Side-chain preferences of a minibinder against a bacterial plasmid maintenance system killer protein

The target is a bacterial plasmid maintenance system killer protein, of which the sequence shown may be a single domain. Its site is a largely helical surface on which exposed nonpolar side chains lie among amides and charged groups.

Target sequence: MRLEFAKAELRSLWEVEKFRIKGLDPEAVTAYRKKVNLLQAASSEVELRNFRALNLEKLKGDRQGQYSIRLTRKWRLILQFKTDHEGRVVVVLELCDYH

Starting sequence of the 94-residue minibinder: MLKFVVDEVKRQLGVEVEVEVDEEKIHMYAFAYKNPKTGKKADVNFVLVKEPDGGWKLHIFVWAMGRRNVFKFLPKDEEEIVKTVVRVVKEQTQ

Here is the predicted structure of the unmutated complex.
């Protein structure tokens, strides 16, 4: 699926090897990069649901219409899916603590 | 696991291959490589998605020289997967 990033720092974390975000541990950076790669390589969110290690979850309440995947014990990645004139897009919204 | 792919990538590149995803239609592998001729290093992640027609979609993600590069292919079989991964990784660490 095509990737969009809600924040420039999320794109840079994926594209620039030495780029870091304050408070984000190296394990979370590694997991972020690998799982964003998987988002790009997958054809649909249906395929992503078959990847159980992601823990793809539909969110409720204030985040209705959003999804999360697990990065580490502490961190998850918030996603949104949309369709535009060129097809399906996954939007990488934000990094979120599990607290 | 695509055992032939994993074993040949290990053998030809001298790397340990981590299995990140192992499902019928999607496989994801990771390894760290150092080119013995140049000393240049790469972190590599490659993803295989089985197409409805029986073919493969291959993405190779390479972090080397401070940047990420992505290479996309449609290999016909596991031998072509191995040849492509090995070639790309060596080219990116020249």
């Amino acid at each position: 699926m095509r990737l969009e990033f809600a924040k420039a720092e999320l794109r840079s974390l994926w594209e620039v090897e030495k780029f870091r975000i304050k408070g984000l541990d190296p394990e979370a950076v590694t997991a972020y990069r690998k799982k964003v790669n998987l988002l790009q390589a997958a054809s649909s969110e249906v395929e992503l649901r078959n990847f159980r290690a992601l823990n793809l979850e539909k969110l409720k309440g204030d985040r209705q219409g959003q999804y999360s995947i697990r990065l580490t014990r502490k961190w998850r990645l918030i996603l949104q899916f949309k369709t535009d004139h060129e097809g399906r897009v996954v939007v990488v919204l934000e990094l979120c603590d599990y607290h | 696991m695509l055992k032939f792919v994993v074993d040949e990538v290990k053998r030809q590149l001298g790397v340990e291959v981590e299995v990140e995803v192992d499902e019928e239609k999607i496989h994801m592998y990771a390894f760290a490589y150092k080119n013995p001729k140049t000393g240049k290093k790469a972190d590599v992640n490659f993803v295989l998605v089985k197409e409805p027609d029986g073919g493969w979609k291959l993405h190779i993600f390479v972090w080397a020289m401070g940047r990420r590069n992505v290479f996309k292919f449609l290999p016909k079989d596991e031998e072509e997967i191995v040849k492509t991964v090995v070639r790309v990784v060596k080219e990116q660490t020249q």

On the target, the site extends from Trp14, Glu15 and Glu17, across a helix bearing Lys34, Asn37, Leu38, Gln40 and Ala41, to the loop residue Phe51. The binder meets it mainly with β-strands. All structures and binding changes described here are computational predictions, not measurements. Each trial mutates the incumbent, the best design so far, and is compared with it. Mutated residues always belong to the binder, and the partners they contact to the target.

(1) Glu20Arg + Phe61Asp replaces a strand 1 glutamate that forms a salt bridge with Lys34 and a strand 4 ring that rests on Asn37 and Gln40. The variant comes out far behind in the prediction. Arg20 reaches Lys34 only through its own backbone, Asp61 hydrogen-bonds to Asn37, and binder Asn45 loses its bond to that residue. Lost charge pairing and lost packing could both contribute.

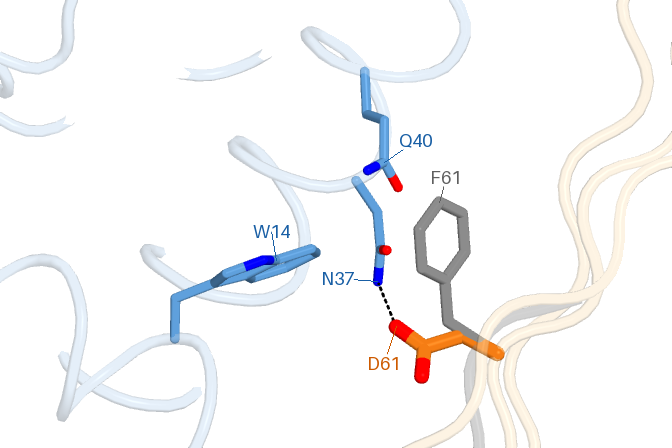
Phe61Asp beside target Trp14, Asn37 and Gln40, with the old side chain gray, the new one orange and the target's residues blue. These views use one predicted model apiece and draw its polar contacts as dashes; only those that persist from model to model count as bonds in the text.

(2) Phe61Leu changes only the ring lying against Asn37 and Gln40. It is computed to be unfavorable. Leucine touches Trp14, Arg33 and Asn37 but not Gln40, and binder Arg68 loses its salt bridge and backbone hydrogen bond to Glu15. A branched side chain may fit over these amides less well than a flat ring.

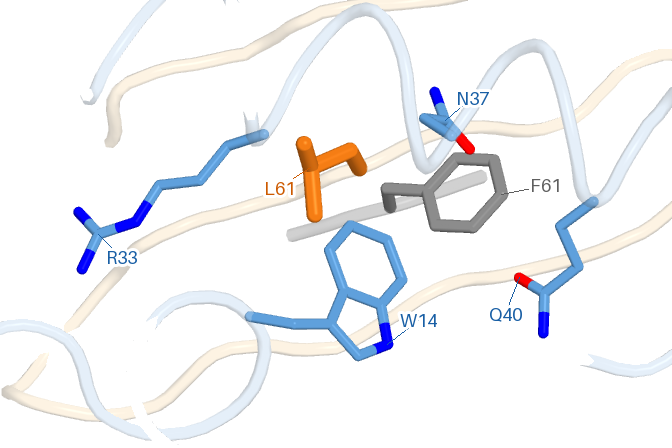
Phe61Leu with target Trp14, Arg33, Asn37 and Gln40.

(3) Arg68Phe, on strand 5, replaces an arginine that lies against Trp14 and Glu15, holding the latter by a salt bridge and a backbone hydrogen bond. The mutation comes out ahead in the prediction and is carried forward. Phe68 keeps the packing without the polar bonds, suggesting that nonpolar cover beside the tryptophan is worth more than an exposed charge pair.

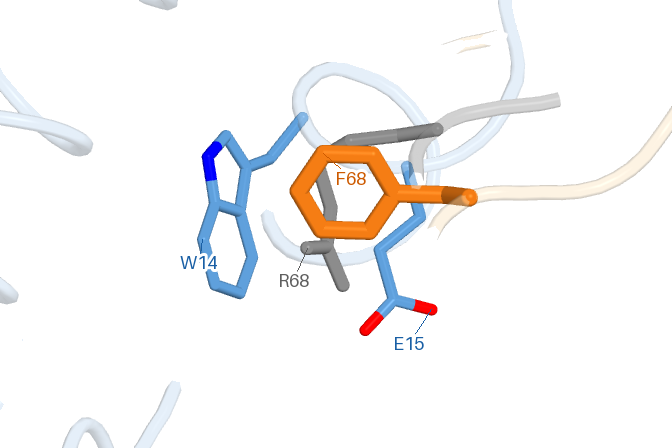
Arg68Phe with target Trp14 and Glu15.

(4) Glu23Tyr + Asp43Phe + Phe61Leu spans three strands. In the incumbent, Glu23 touches Phe51 and Arg52 and hydrogen-bonds to the backbone of Arg52 and Ala53, Asp43 sits near the like-charged Glu17, and Phe61 covers Asn37 and Gln40. The combination is computed to be strongly unfavorable. Tyr23 meets Asn50 and Phe51 without the backbone bonds, Phe43 finds no stable partner, and Leu61 touches Trp14 and Asn37. Losing those bonds probably adds to the cost already seen for leucine.

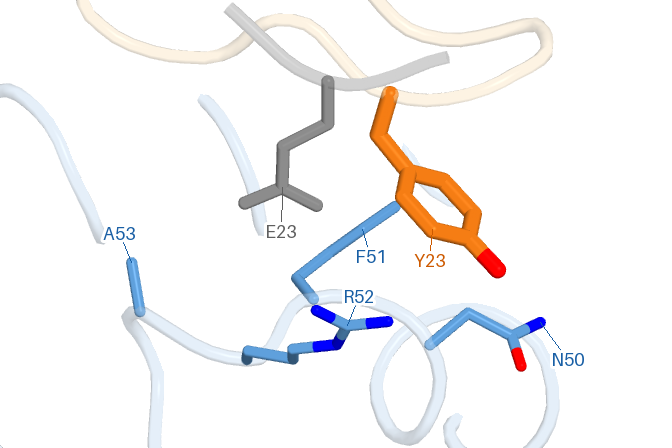
Glu23Tyr with target Asn50, Phe51, Arg52 and Ala53.

(5) His59Val + Phe61His alters neighbors on strand 4, the first contacting Ala41 and the second Asn37 and Gln40. In the prediction, the pair falls far behind. Val59 still touches Ala41, and His61 hydrogen-bonds to both amides. Such bonds may gain little over those the amides can make with water, though the shorter residue at position 59 could share the blame.

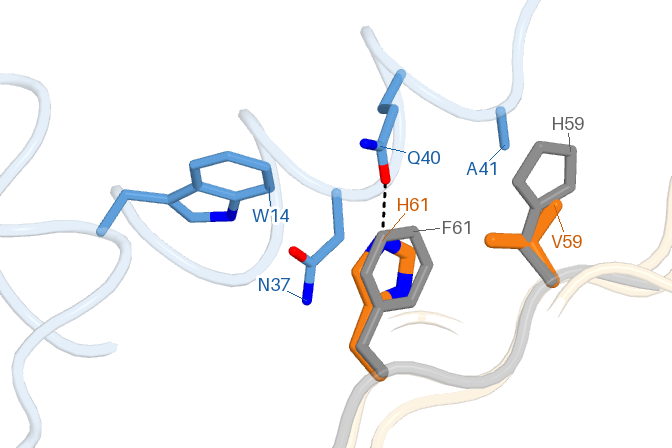
His59Val + Phe61His with target Trp14, Asn37, Gln40 and Ala41.

(6) Glu20Asp + Met28Gln shortens the acid paired with Lys34 and replaces a strand 2 methionine lying against Lys34 and Leu38. The pair is computed to be favorable and enters the incumbent. Asp20 keeps the salt bridge, Gln28 hydrogen-bonds to the Lys34 backbone while still touching Leu38, and binder Glu18 gains a salt bridge to Lys34. A fuller polar network around that lysine is the likely benefit, though neither mutation is isolated.

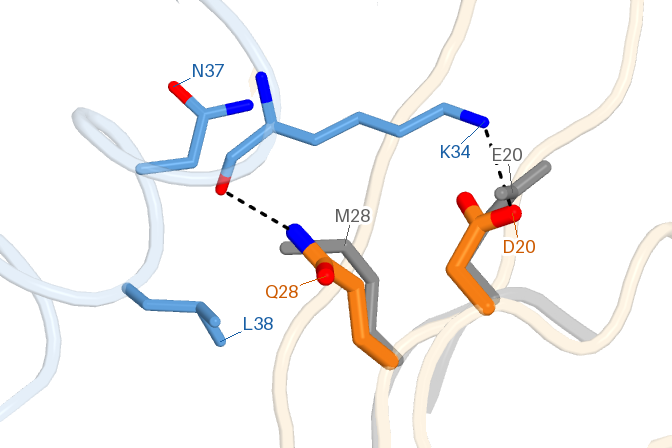
Glu20Asp + Met28Gln with target Lys34, Asn37 and Leu38.

(7) Val47Phe enlarges a strand 3 residue seated against Leu38 and Ala41. It comes out far behind in the prediction. The ring additionally reaches Phe51, but binder Ile26, His59 and Phe61 lose contact with Leu38, Gln40 and Trp14, respectively. The added bulk appears to prop the surrounding sheet away from the target.

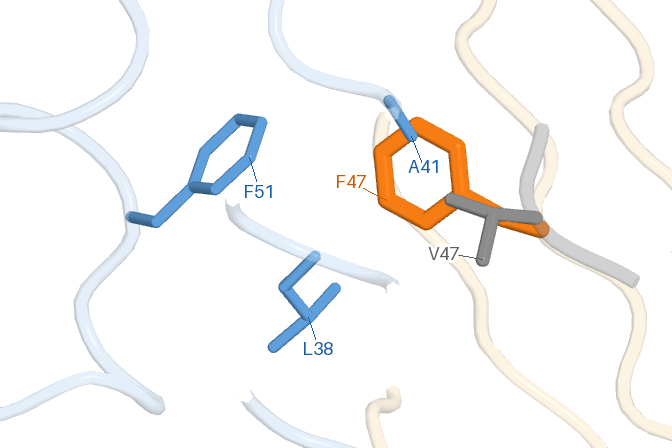
Val47Phe with target Leu38, Ala41 and Phe51.

(8) Val21Leu + Ile60Leu + Phe61Ser changes a valine touching Ala53, an isoleucine with no lasting target contact, and the ring that now spans Trp14, Asn37 and Gln40. The computed effect is unfavorable. Leu21 shifts to Leu38, Leu60 remains unengaged, and Ser61 hydrogen-bonds to Asn37. The small hydroxyl side chain probably cannot replace the ring's broad contact, although the other mutations may contribute.

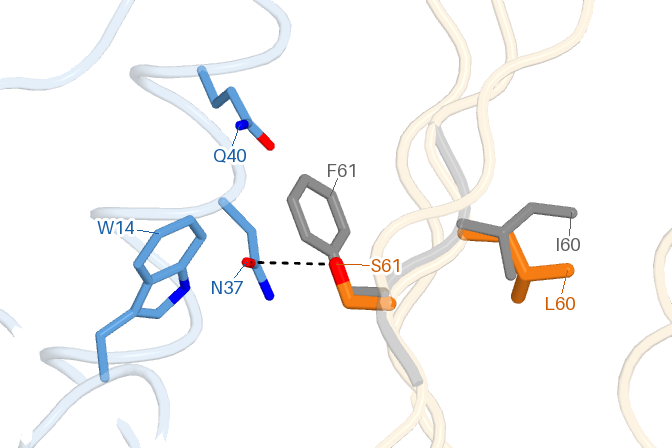
Ile60Leu + Phe61Ser with target Trp14, Asn37 and Gln40.

(9) Asp20Trp + Phe61Gln exchanges the acid paired with Lys34 and the ring over Trp14, Asn37 and Gln40. The prediction puts this variant far behind. Trp20 lies against target Thr30 and Lys34, Gln61 touches only Asn37, and the lysine loses its salt bridges to binder positions 18 and 20. The new aromatic surface seems a poor trade for the charge pairing and packing given up.

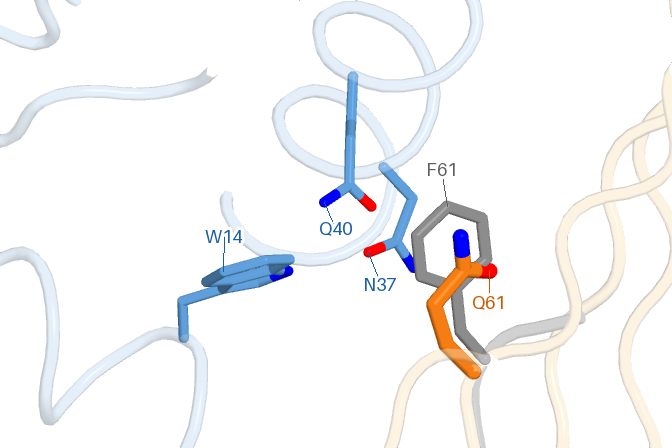
Phe61Gln with target Trp14, Asn37 and Gln40.

(10) Val21Asn + Val49Tyr + His59Val replaces a valine on Ala53, a strand 3 valine that only grazes Ala41, Glu47 and Phe51, and a histidine against Gln40 and Ala41. Together they are computed to be strongly unfavorable. Tyr49 engages target Glu47 and Phe51, but Asn21 makes only marginal contact and Val59 does not reach Gln40. These losses may outweigh the gain, or tyrosine may be too bulky here.

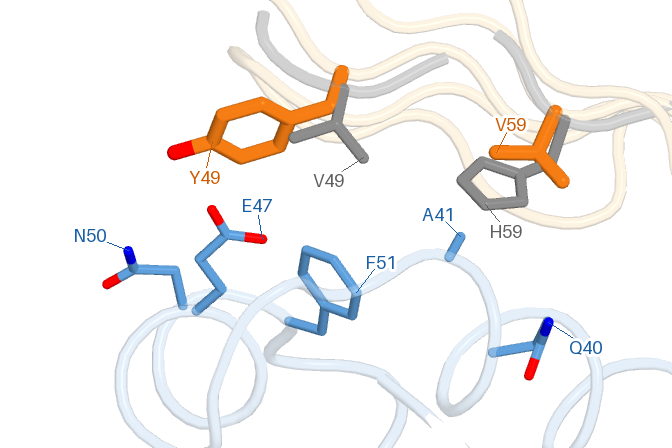
Val49Tyr + His59Val with target Gln40, Ala41, Glu47 and Phe51.

(11) Phe4Asp + Lys57Thr alters a helix residue with no regular target contact and a strand 4 lysine that hydrogen-bonds to Ser43 and the Ala41 backbone and pairs with Glu47. The variant comes out far behind in the prediction. It cannot be placed reliably on the target, so its contacts are unknown. Threonine lacks lysine's reach and charge, and Asp4 might disturb the binder's own fold.

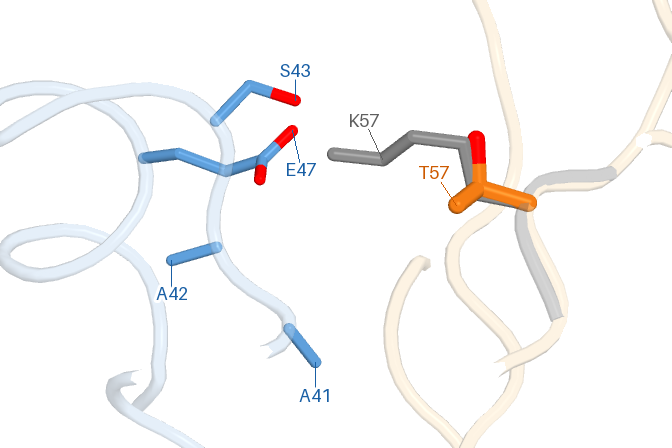
Lys57Thr, overlaid on the incumbent's pose, with target Ala41, Ala42, Ser43 and Glu47.

(12) Ile26Val + Ala30Ser + Val49Ile changes a strand 2 isoleucine touching Leu38 and Phe51, an alanine without a stable partner, and the valine that skims Ala41, Glu47 and Phe51. The set is computed to be favorable, and all three mutations are retained. Ile49 now packs against the residues valine skimmed, Val26 keeps only Phe51, Ser30 brushes Lys34, and binder His59 hydrogen-bonds to Gln40. Better filling beside Phe51 is a plausible cause, but the credit cannot be divided.

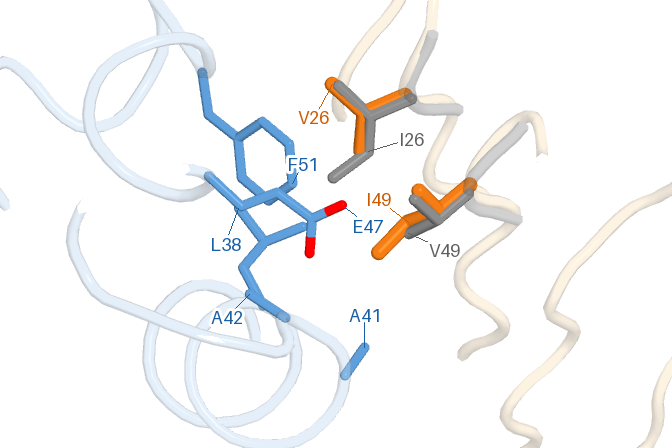
Ile26Val + Val49Ile with target Leu38, Ala41, Glu47 and Phe51.

(13) Asp20Glu + Glu23Phe + Phe68Asp affects the acid on Lys34, the glutamate bonded to the backbone of Arg52 and Ala53, and the ring on Trp14 and Glu15. The predicted result lies far behind the incumbent. Glu20 keeps its salt bridge, though binder Glu18 loses its own, and Phe23 packs from Phe51 to Ala53 without hydrogen bonds. Asp68 leaves Trp14 and brings negative charge close to Glu15, so repulsion probably compounds the lost contacts.

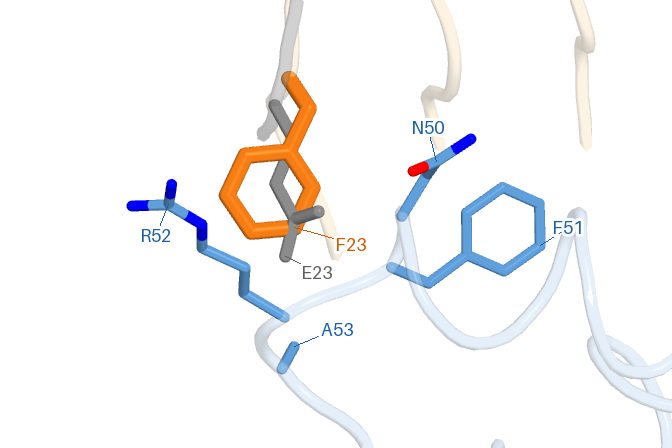
Glu23Phe with target Asn50, Phe51, Arg52 and Ala53.

(14) Val47Ala + Phe61Leu shrinks both the valine on Asn37, Leu38 and Ala41 and the ring on Trp14, Asn37 and Gln40. This is computed to be strongly unfavorable. No dependable arrangement of the complex emerges from which to read contacts. Removing nonpolar volume at both positions may leave too little to seat the sheet on the target helix.

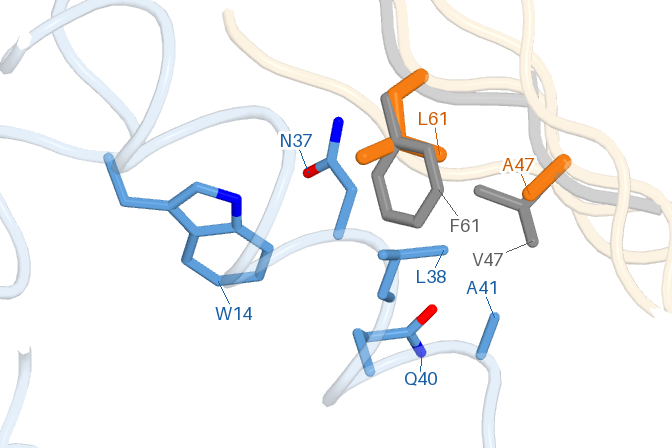
Val47Ala + Phe61Leu, overlaid on the incumbent's pose, with target Trp14, Asn37, Leu38, Gln40 and Ala41.

(15) Asn35Asp + Phe61Ala + Val70Leu changes an asparagine with no settled contact, the ring over Trp14, Asn37 and Gln40, and a strand 5 valine just within reach of Gln40. The variant comes out about level in the prediction, and the incumbent stays. Ala61 scarcely meets Asn37, whereas Leu70 lies against Trp14 and Gln40. Leucine may thus cover, from the next strand, much of the surface that the ring vacates.

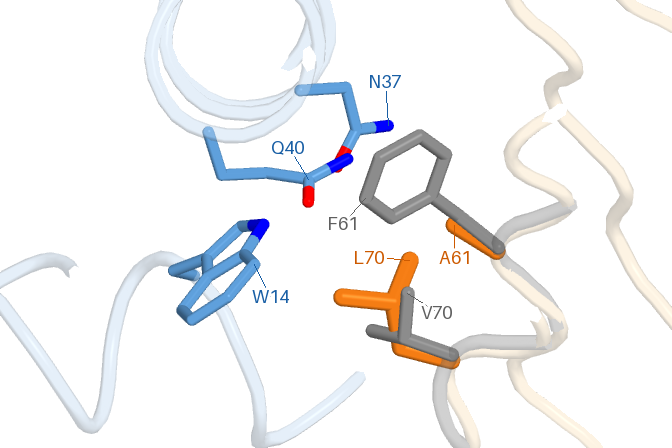
Phe61Ala + Val70Leu with target Trp14, Asn37 and Gln40.

(16) Asp20Glu + Glu23Asp + Phe61Ile lengthens the acid on Lys34, shortens the one contacting Phe51, Arg52 and Ala53, and replaces the ring on Trp14, Asn37 and Gln40. The combination comes out behind in the prediction. Glu20 stays paired with Lys34 while binder Glu18 disengages, Asp23 holds only the Arg52 backbone, and Ile61 touches only Asn37. Because the charges are unchanged, reach and shape are the likely causes.

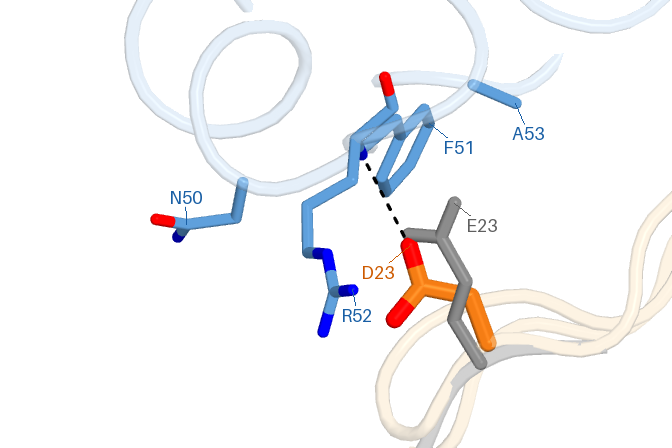
Glu23Asp with target Asn50, Phe51, Arg52 and Ala53.

(17) Val26Trp + Asn45Leu replaces the valine against Phe51 and a strand 3 asparagine hydrogen-bonded to Asn37. The computed effect is strongly unfavorable. The binder's placement becomes too uncertain for contacts to explain the result. Tryptophan may overfill the space beside Phe51, and a leucine side chain cannot supply the hydrogen bond.

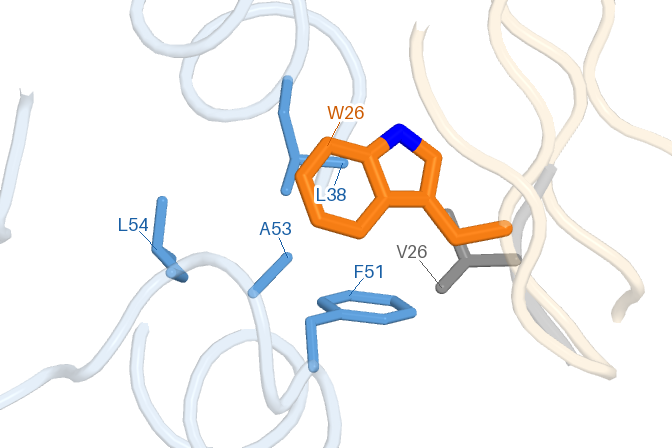
Val26Trp with target Leu38, Phe51, Ala53 and Leu54.

(18) Asp43Leu + Trp63Tyr + Val70Arg changes the acid near Glu17, a strand 4 tryptophan that bonds to the Trp14 backbone and rests on Glu17 and Arg33, and the valine grazing Gln40. The set is computed to be roughly neutral and is not adopted. Tyr63 reproduces the tryptophan's contacts, Leu43 touches Glu17, and Arg70 meets Trp14 and hydrogen-bonds to Gln40. Binder His59 and Val47 lose their links to Gln40 and Asn37, respectively, so gains and losses may cancel.

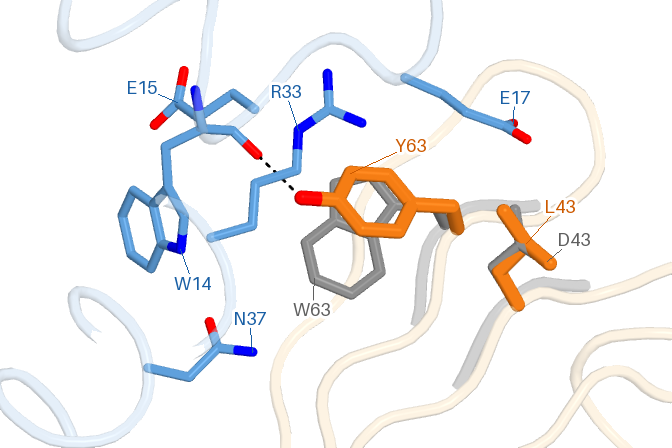
Asp43Leu + Trp63Tyr with target Trp14, Glu17 and Arg33.

(19) Val47Gln puts an amide in place of the valine that contacts Asn37, Leu38 and Ala41. It falls far behind in the prediction. No trustworthy model of the complex results, but a longer, polar side chain would presumably have to shed water and crowd into a largely nonpolar space.

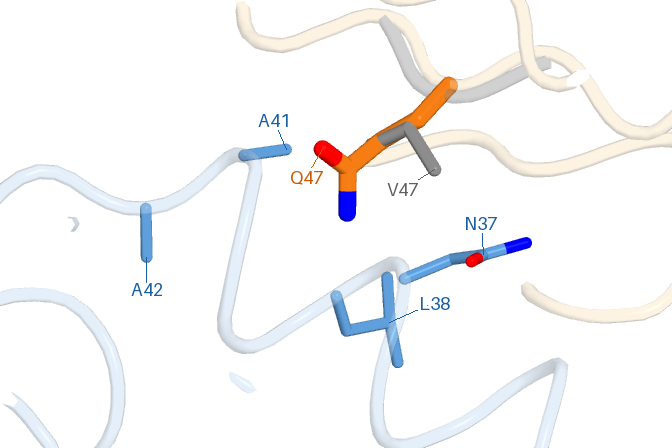
Val47Gln, overlaid on the incumbent's pose, with target Asn37, Leu38, Ala41 and Ala42.

The best design overall is the incumbent from trial 12, which carries Glu20Asp + Ile26Val + Met28Gln + Ala30Ser + Val49Ile + Arg68Phe. It comes out far ahead of the start in the prediction, and its interface is modelled with confidence.

Final sequence: MLKFVVDEVKRQLGVEVEVDVDEEKVHQYSFAYKNPKTGKKADVNFVLIKEPDGGWKLHIFVWAMGRFNVFKFLPKDEEEIVKTVVRVVKEQTQ

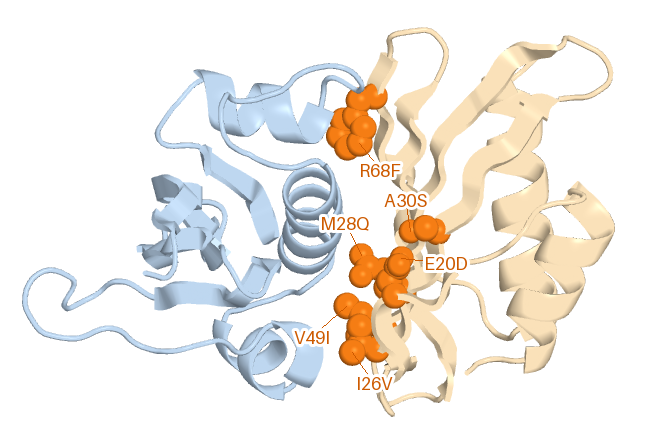
The final complex, with the target pale blue, the binder pale orange and the side chains that differ from the start as orange spheres.

Against this target, the predictions favor a center of modest aliphatic side chains, with binder Val26, Val47 and Ile49 facing the patch formed by target Leu38, Ala41 and Phe51. Alongside it they favor nonpolar cover of target Trp14, Asn37 and Gln40. Binder Phe68 and Phe61 supply this, and single mutations support both, although alanine at 61 is tolerated in a variant that also has Leu70. Position 63 appears to suit an aromatic hydrogen-bond donor.

The preferred polar contacts are less certain, since they are inferred from combined mutations. Binder Glu18, Asp20 and Gln28 surround target Lys34, and binder Glu23 reaches the backbone of target Arg52 and Ala53. Binder Asn45, His59 and Lys57 pair with target Asn37, Gln40 and Glu47, respectively. The predictions argue against a bulky or polar residue at binder position 47, an acid facing target Glu15, giving up the charged side chains at binder positions 20, 23 and 57, and removing the ring at 61 without covering the surface it leaves bare.